The starting design was a nanobody modelled against a PIN domain-containing protein from Candidatus Amesbacteria.

Target: MNLVVDASVVLAVLLGEKENSKVVLTLAKAESLLSPMIIFYEVLNGLKYGVTRKRLIKEEAGEAWEKFRELGIEMIEQEGEAEAIFELACDRNISVYDAAYIVLAKKFKCQLLSLDKRLAELV

Starting nanobody: QVQLQESGGGLVQAGDSLRLSCTTSGSIFRSLAMGWFRQAPGEEREFGASIGKSGRTNYADSVKGRFTISRDNAKNTVYLQMNSLKAEDTAVYYCAAGLGFSARSRGLYFYWGQGTQVTVSS

Here is the predicted structure of the unmutated complex.
Amino acid sequence: MNLVVDASVVLAVLLGEKENSKVVLTLAKAESLLSPMIIFYEVLNGLKYGVTRKRLIKEEAGEAWEKFRELGIEMIEQEGEAEAIFELACDRNISVYDAAYIVLAKKFKCQLLSLDKRLAELV
Amino acid sequence: QVQLQESGGGLVQAGDSLRLSCTTSGSIFRSLAMGWFRQAPGEEREFGASIGKSGRTNYADSVKGRFTISRDNAKNTVYLQMNSLKAEDTAVYYCAAGLGFSARSRGLYFYWGQGTQVTVSS
């Protein structure tokens, strides 16, 4: 029903890297796509790197950003969850940014879709 | 493995109506956003109309008020009702399926039909 998605999956879709894949089918089946607020910056950063490394021009990055908005990802504020995020990050030796995704997936009792298999397994 | 098949195209006179249908193979039709795009000779494929899995719709300004997109989940079919047709509506019409809530962006549509010709004579 609900699905938490991270920037790795989203950027792959926006840049056409997962066309006709199981990732697209999985995204289509979700009723709602959820992510922590950090995804806003992670997507922008990924697009910026694409431009800086000459894999995109700014126009293409702008088009990808419009596609991002059309995916309809609900970005969730995690006030009150700072302790859970920090504890998980320390316990599993991962960044607080990655832990935010895992904590969100656990809160909504749903899966985390990520190209990083390690993170998906921690849910 | 989503396959789309358009039907209902043809030759009509300006002012006429025409209804296009697109049947989707596969079990995930209910999960897809569906759209109609069109391409006139020598032009790029452009957005016409879309309908999300929830039924939310979007229309290009050029067709708003004249075209209506709808879906019948029991028949795995999306329709485009085209009223008050004009010569500039002449194009090949493509059914498309993809992600998002009634997305306009061509890049969010990953499955495409072969197209059906609509010709509007003046």

Residues are numbered sequentially along each chain, without an antibody numbering scheme. CDR3 supplied most of the interface. Its Leu99 lay against the target's helical residues Val24, Leu27, Ala28 and Leu71, with Phe110 also meeting Val24 and Phe101 meeting Gly72. The binder's Ala103, Arg104, Ser105 and Leu108 gathered around target Glu70, while Lys53 of CDR2 hydrogen-bonded to the backbone of target Ala28 and Ala30.

All structures and changes in binding described here were predicted, and none was measured. Each candidate carried one substitution and was compared with the reference, the best design up to that point.

## Candidate 1: S105D

S105D underperformed the starting design in silico. Ser105 in CDR3 had rested against target Lys67 and hydrogen-bonded to Glu70 through both backbone and side chain. With aspartate, no reliable binding arrangement emerged. A carboxylate cannot donate the hydroxyl's hydrogen bond and would probably repel Glu70. Serine was kept.

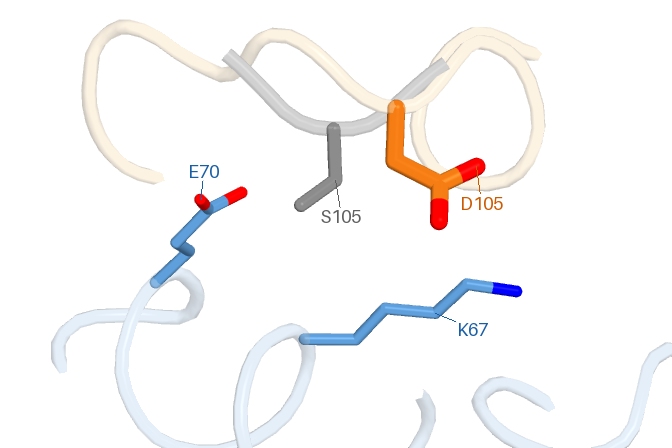
S105D beside target Lys67 and Glu70, with the old side chain in gray, the new one in orange and target residues in blue. Only one of the repeated predictions is pictured each time, with dashes for its possible hydrogen bonds; some don't hold up in repeat predictions, and the text doesn't count them.

## Candidate 2: S31N

S31N, in CDR1, was computed to be favorable. Serine had only grazed target Ala28 and Lys29, whereas asparagine settled against both. The longer side chain plausibly closed a gap at this helix end, and the candidate became the reference.

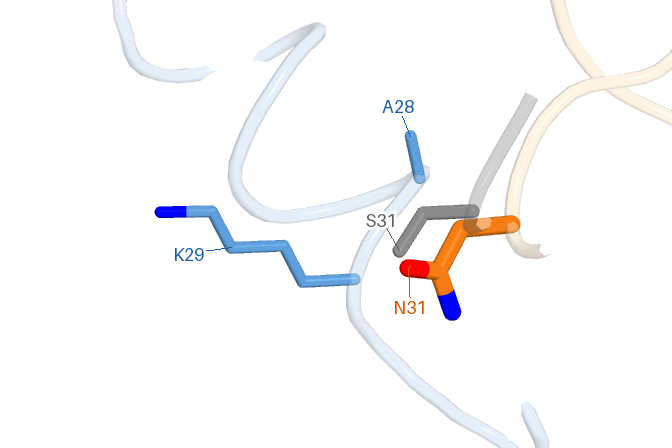
S31N with target Ala28 and Lys29.

## Candidate 3: F110Y

Replacing Phe110 with tyrosine (F110Y) left the prediction essentially unchanged. The CDR3 ring kept its contact with target Val24 and now reached Glu19 as well. There was apparently room for a hydroxyl but no net benefit from it, so phenylalanine stayed.

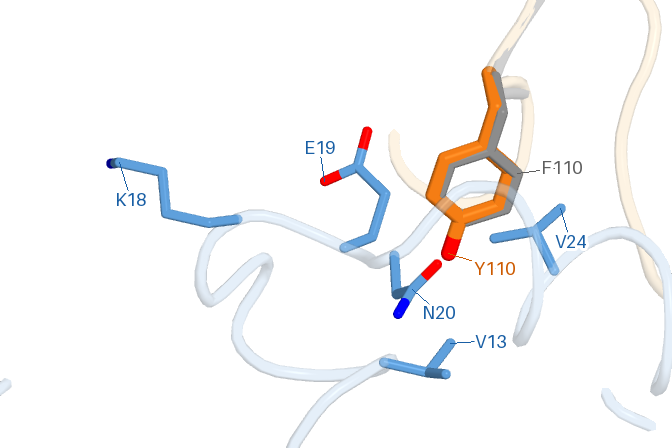
F110Y among target Val13, Glu19, Asn20 and Val24.

## Candidate 4: Y111R

Y111R was computed to be strongly unfavorable. Tyr111 in CDR3 had only brushed target Val24 and Leu25, yet the arginine variant could not be placed on the target with confidence. So light a contact hardly explains the loss. The ring may have supported the loop, or a charge may have been unwelcome beside these nonpolar residues.

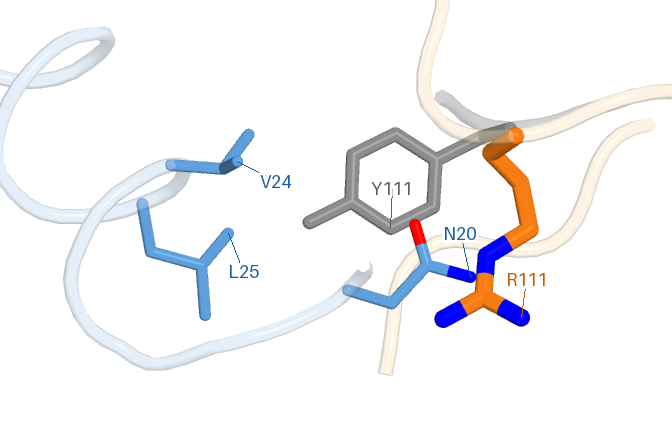
Y111R laid onto the earlier design's pose, near target Asn20, Val24 and Leu25.

## Candidate 5: G100A

The G100A candidate underperformed by a wide margin in silico. Gly100 in CDR3 had made only glancing contact with target Glu70 and Leu71, and alanine left no dependable model of the complex. Glycine can adopt backbone angles that are costly for other residues, so the added methyl may have distorted the loop or simply lacked room.

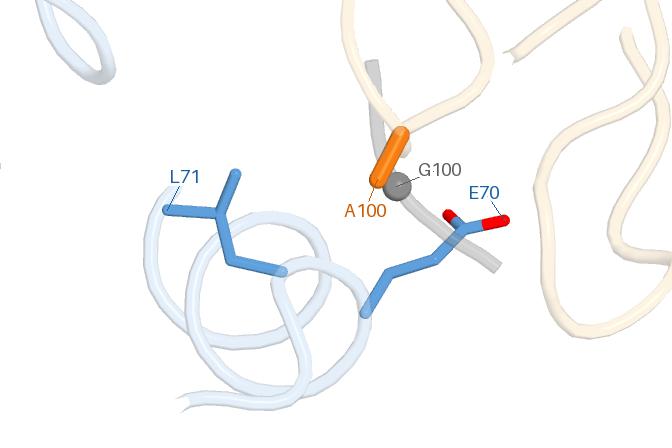
G100A next to target Glu70 and Leu71.

## Candidate 6: S105T

Threonine at binder position 105 (S105T) was computed to be unfavorable. It preserved serine's contact with target Lys67 and the hydrogen bonds to Glu70, so the contacts did not account for the result. Taken with S105D, this suggested that the site preferred a hydroxyl on a small, unbranched side chain.

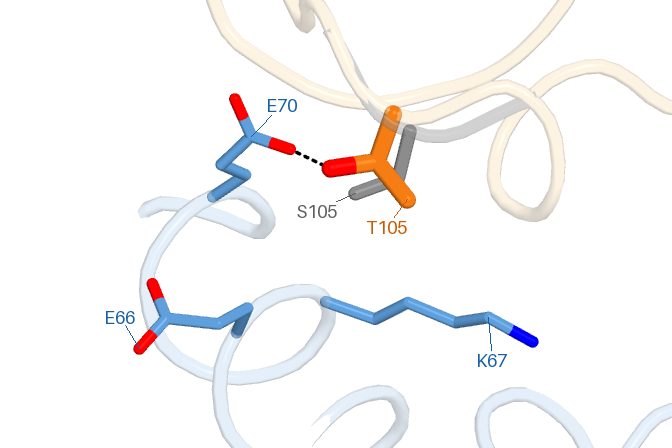
S105T with target Glu66, Lys67 and Glu70.

## Candidate 7: N31F

N31F performed on a par with the reference in silico. Like asparagine, phenylalanine lay against target Ala28 and Lys29, although the binder's Ile28 lost contact with Lys29. That such different side chains fared alike suggested that reach mattered more here than polarity. Asn31 was retained.

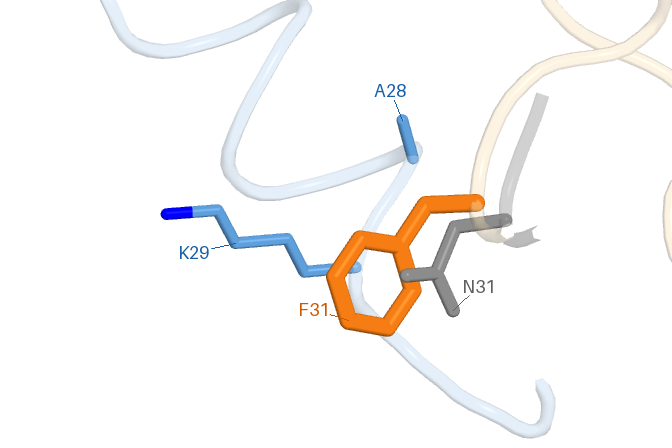
N31F against target Ala28 and Lys29.

## Candidate 8: N31V

With N31V, the design underperformed in silico. Valine held on to target Lys29 but lost Ala28, and binder Ile28 again parted from Lys29. Because phenylalanine had tolerated the latter loss, the likelier cause was that a short, β-branched side chain could not span both target residues.

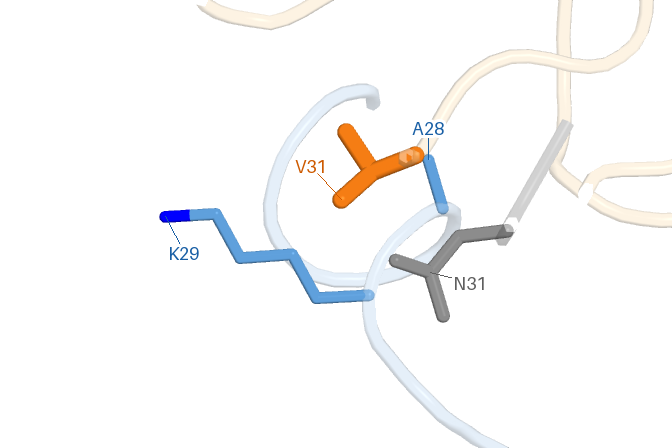
N31V near target Ala28 and Lys29.

## Candidate 9: L32F

L32F outperformed the reference in silico. Leu32 in CDR1 had scarcely reached target Ala28, while phenylalanine covered both Ala28 and Leu25. These residues lie about a helical turn apart, and the broad ring probably buried more of their shared nonpolar face. Phe32 joined Asn31 in the new reference.

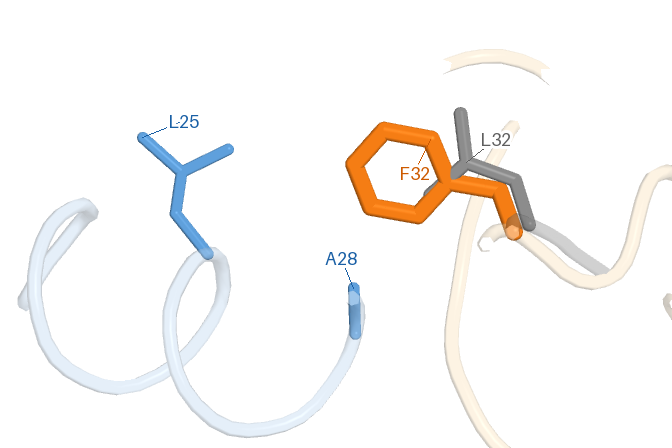
L32F with target Leu25 and Ala28.

## Candidate 10: M34I

The CDR1 substitution M34I was computed to be favorable. Neither methionine nor isoleucine made lasting contact with the target, but other residues adjusted. Binder Asn31 exchanged target Ala28 for Leu25, Phe32 gained Val24, and Lys53 added a hydrogen bond to the Lys29 backbone. Binder Phe101 gave up its contact with Gly72 and a backbone hydrogen bond with Glu70.

Position 34 usually points into a nanobody's core, so isoleucine may have acted by reseating the loops from beneath. It was carried forward with Asn31 and Phe32.

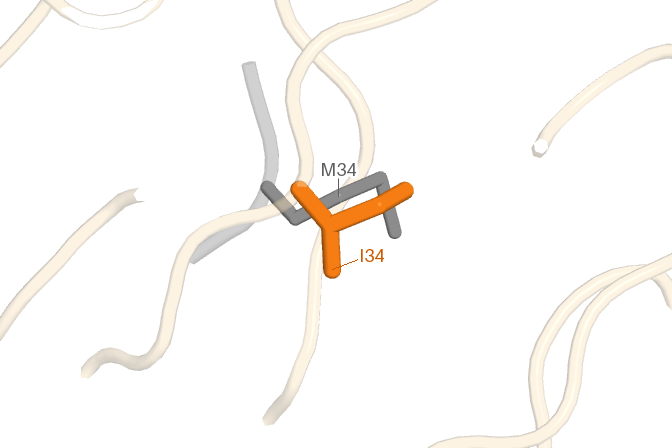
M34I, with no target residue close enough to be drawn.

## Candidate 11: F110W

In silico, F110W fell far short of the reference. Tryptophan met target Val24 just as phenylalanine had, leaving the loss unexplained by contacts. Since tyrosine had been tolerated, the wider, fused indole may have been the wrong shape for the space.

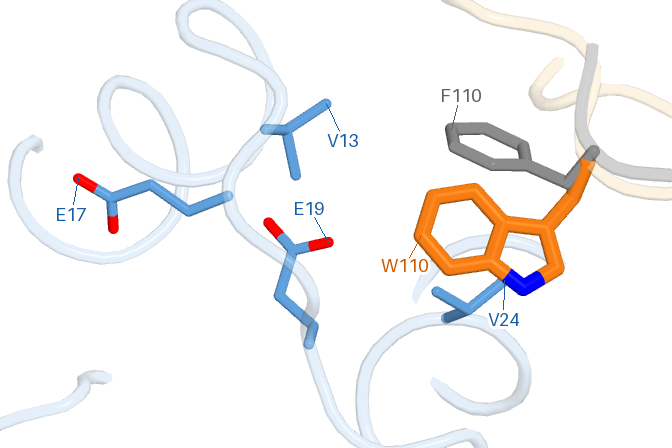
F110W among target Val13, Glu17, Glu19 and Val24.

## Candidate 12: L108I

L108I, in CDR3, was computed to be highly unfavorable. Isoleucine retained leucine's contacts with target Lys67, Glu70 and Leu71, and binder Phe110 gained Val13. However, binder Ser102 lost its hydrogen bond to the Glu70 backbone, and Ser105 drew away from Lys67. Moving the branch nearer the backbone seemed to disturb the surrounding loop, even at equal side-chain volume.

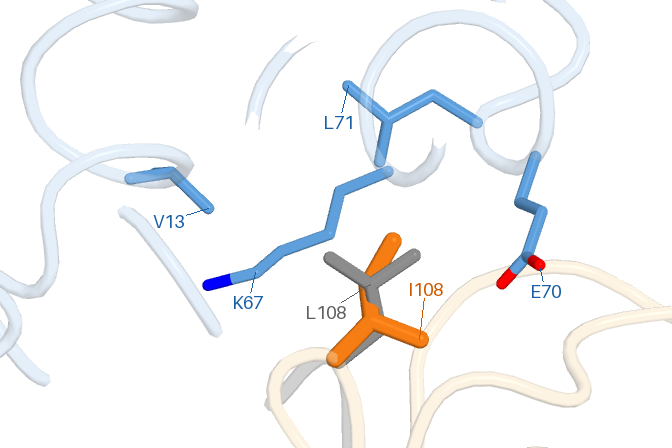
L108I with target Val13, Lys67, Glu70 and Leu71.

## Candidate 13: S102F

S102F underperformed the reference in silico. Ser102 in CDR3 had hydrogen-bonded to the backbone of target Glu70, and phenylalanine instead leaned on Glu70 and Gly72. The added surface contact apparently did not repay the lost bond, perhaps because the ring could offer the backbone no polar partner.

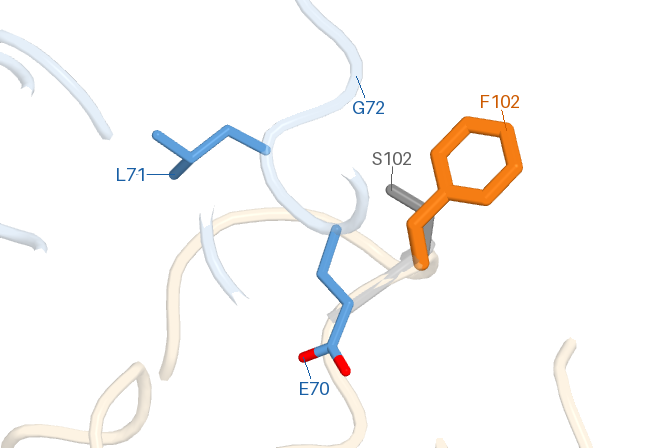
S102F beside target Glu70, Leu71 and Gly72.

## Candidate 14: K53N

A strongly unfavorable change was computed for K53N. Lys53 in CDR2 had hydrogen-bonded to the backbone of target Ala28, Lys29 and Ala30, whereas asparagine formed no persistent contact. Carbonyls left exposed where a helix gives way to a loop suit a positively charged donor. Asparagine, neutral and shorter, probably could not reach or hold them.

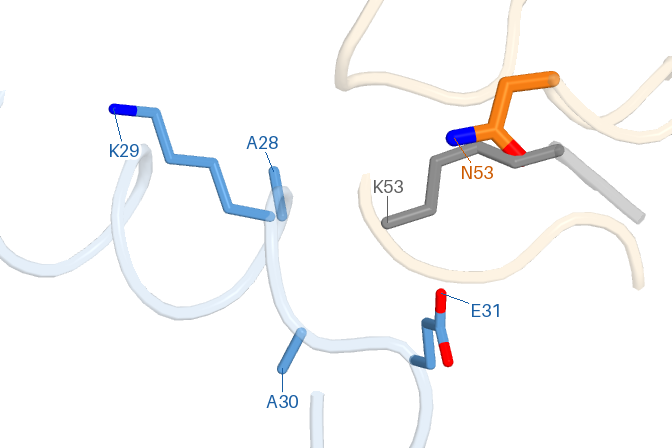
K53N near target Ala28, Lys29, Ala30 and Glu31.

## Candidate 15: A103G

The CDR3 substitution A103G underperformed severely in silico. In the reference, alanine only skimmed target Glu70, and glycine did the same. Elsewhere, binder Lys53 lost its hydrogen bond to the Lys29 backbone, and Ser102 lost its bond to the Glu70 backbone. Removing the methyl may have loosened a loop that needed to hold its shape.

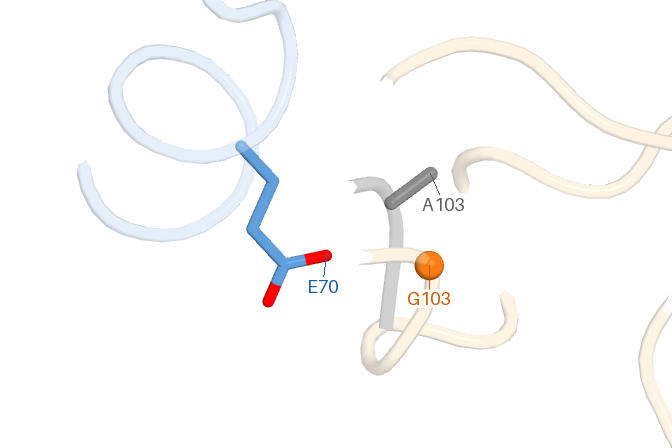
A103G next to target Glu70.

## Candidate 16: L108Y

Tyrosine at binder position 108 (L108Y) was computed to be very unfavorable. Where leucine had nestled against target Lys67, Glu70 and Leu71, tyrosine made only faint contact with Val13, Leu14 and Lys67, and the nanobody shifted on the target. Binder Phe32 lost Val24, Ser105 lost Lys67, and Lys53 lost its bond to the Ala30 backbone. With L108I, this pointed to a site closely matched to leucine's shape.

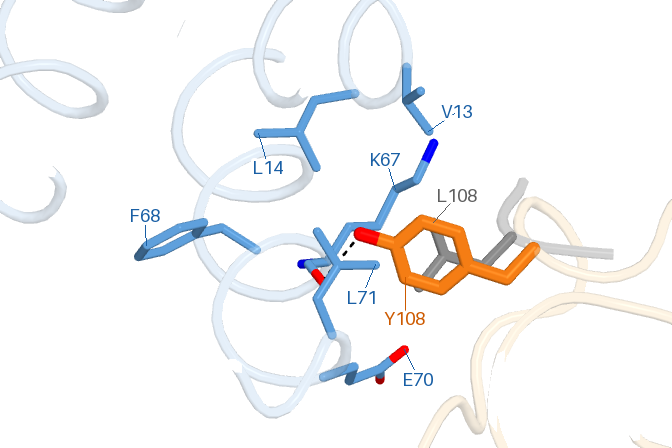
L108Y among target Val13, Leu14, Lys67, Phe68, Glu70 and Leu71.

## Candidate 17: F110H

The F110H candidate greatly underperformed in silico. Histidine kept phenylalanine's contact with target Val24, but the wider interface rearranged. Binder Asn31 traded Leu25 for Ala28, and Leu99 and Phe101 regained Val24 and Gly72, respectively. The hydrogen bonds from binder Lys53 to the Lys29 backbone and from Ser102 to the Glu70 backbone disappeared. The smaller, more polar ring was probably a poor substitute for the six-membered ring of phenylalanine or tyrosine.

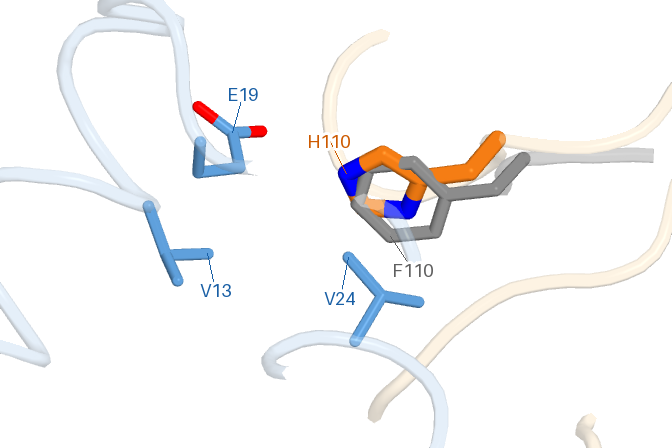
F110H with target Val13, Glu19 and Val24.

## The final design and what the target favored

The best design was candidate 10, which combined S31N, L32F and M34I, all in CDR1. It far outperformed the starting design in silico, and its interface was predicted with confidence.

Final nanobody: QVQLQESGGGLVQAGDSLRLSCTTSGSIFRNFAIGWFRQAPGEEREFGASIGKSGRTNYADSVKGRFTISRDNAKNTVYLQMNSLKAEDTAVYYCAAGLGFSARSRGLYFYWGQGTQVTVSS

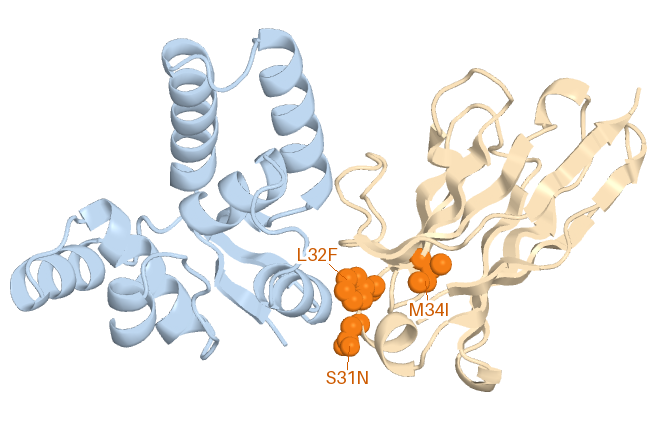
The final complex, with the target in pale blue, the binder in pale orange and the side chains that differ from the start as orange spheres.

The predictions favored nonpolar cover for the target's helical surface at Val24, Leu25, Leu27, Ala28 and Leu71. The binder supplied it through Phe32, Leu99, Leu108 and Phe110. Position 32 did better with an aromatic ring, position 108 preferred leucine to isoleucine or tyrosine, and position 110 accepted phenylalanine or tyrosine but neither tryptophan nor histidine. Position 31 appeared to need the reach of asparagine or phenylalanine, which serine and valine lacked.

Hydrogen bonds secured this patch on either side. The models favored a long, positively charged donor at binder position 53 for the backbone of target Ala28 to Ala30. Around target Glu70, where the Arg104 backbone also bonded, they favored small hydroxyl side chains at binder positions 102 and 105. Aromatic bulk at 102 and a negative charge or branching at 105 were best avoided.

Residues with little or no target contact mattered too. The predictions favored isoleucine at binder position 34 and keeping Gly100, Ala103 and Tyr111, probably because they shaped the loops that presented the contacting side chains.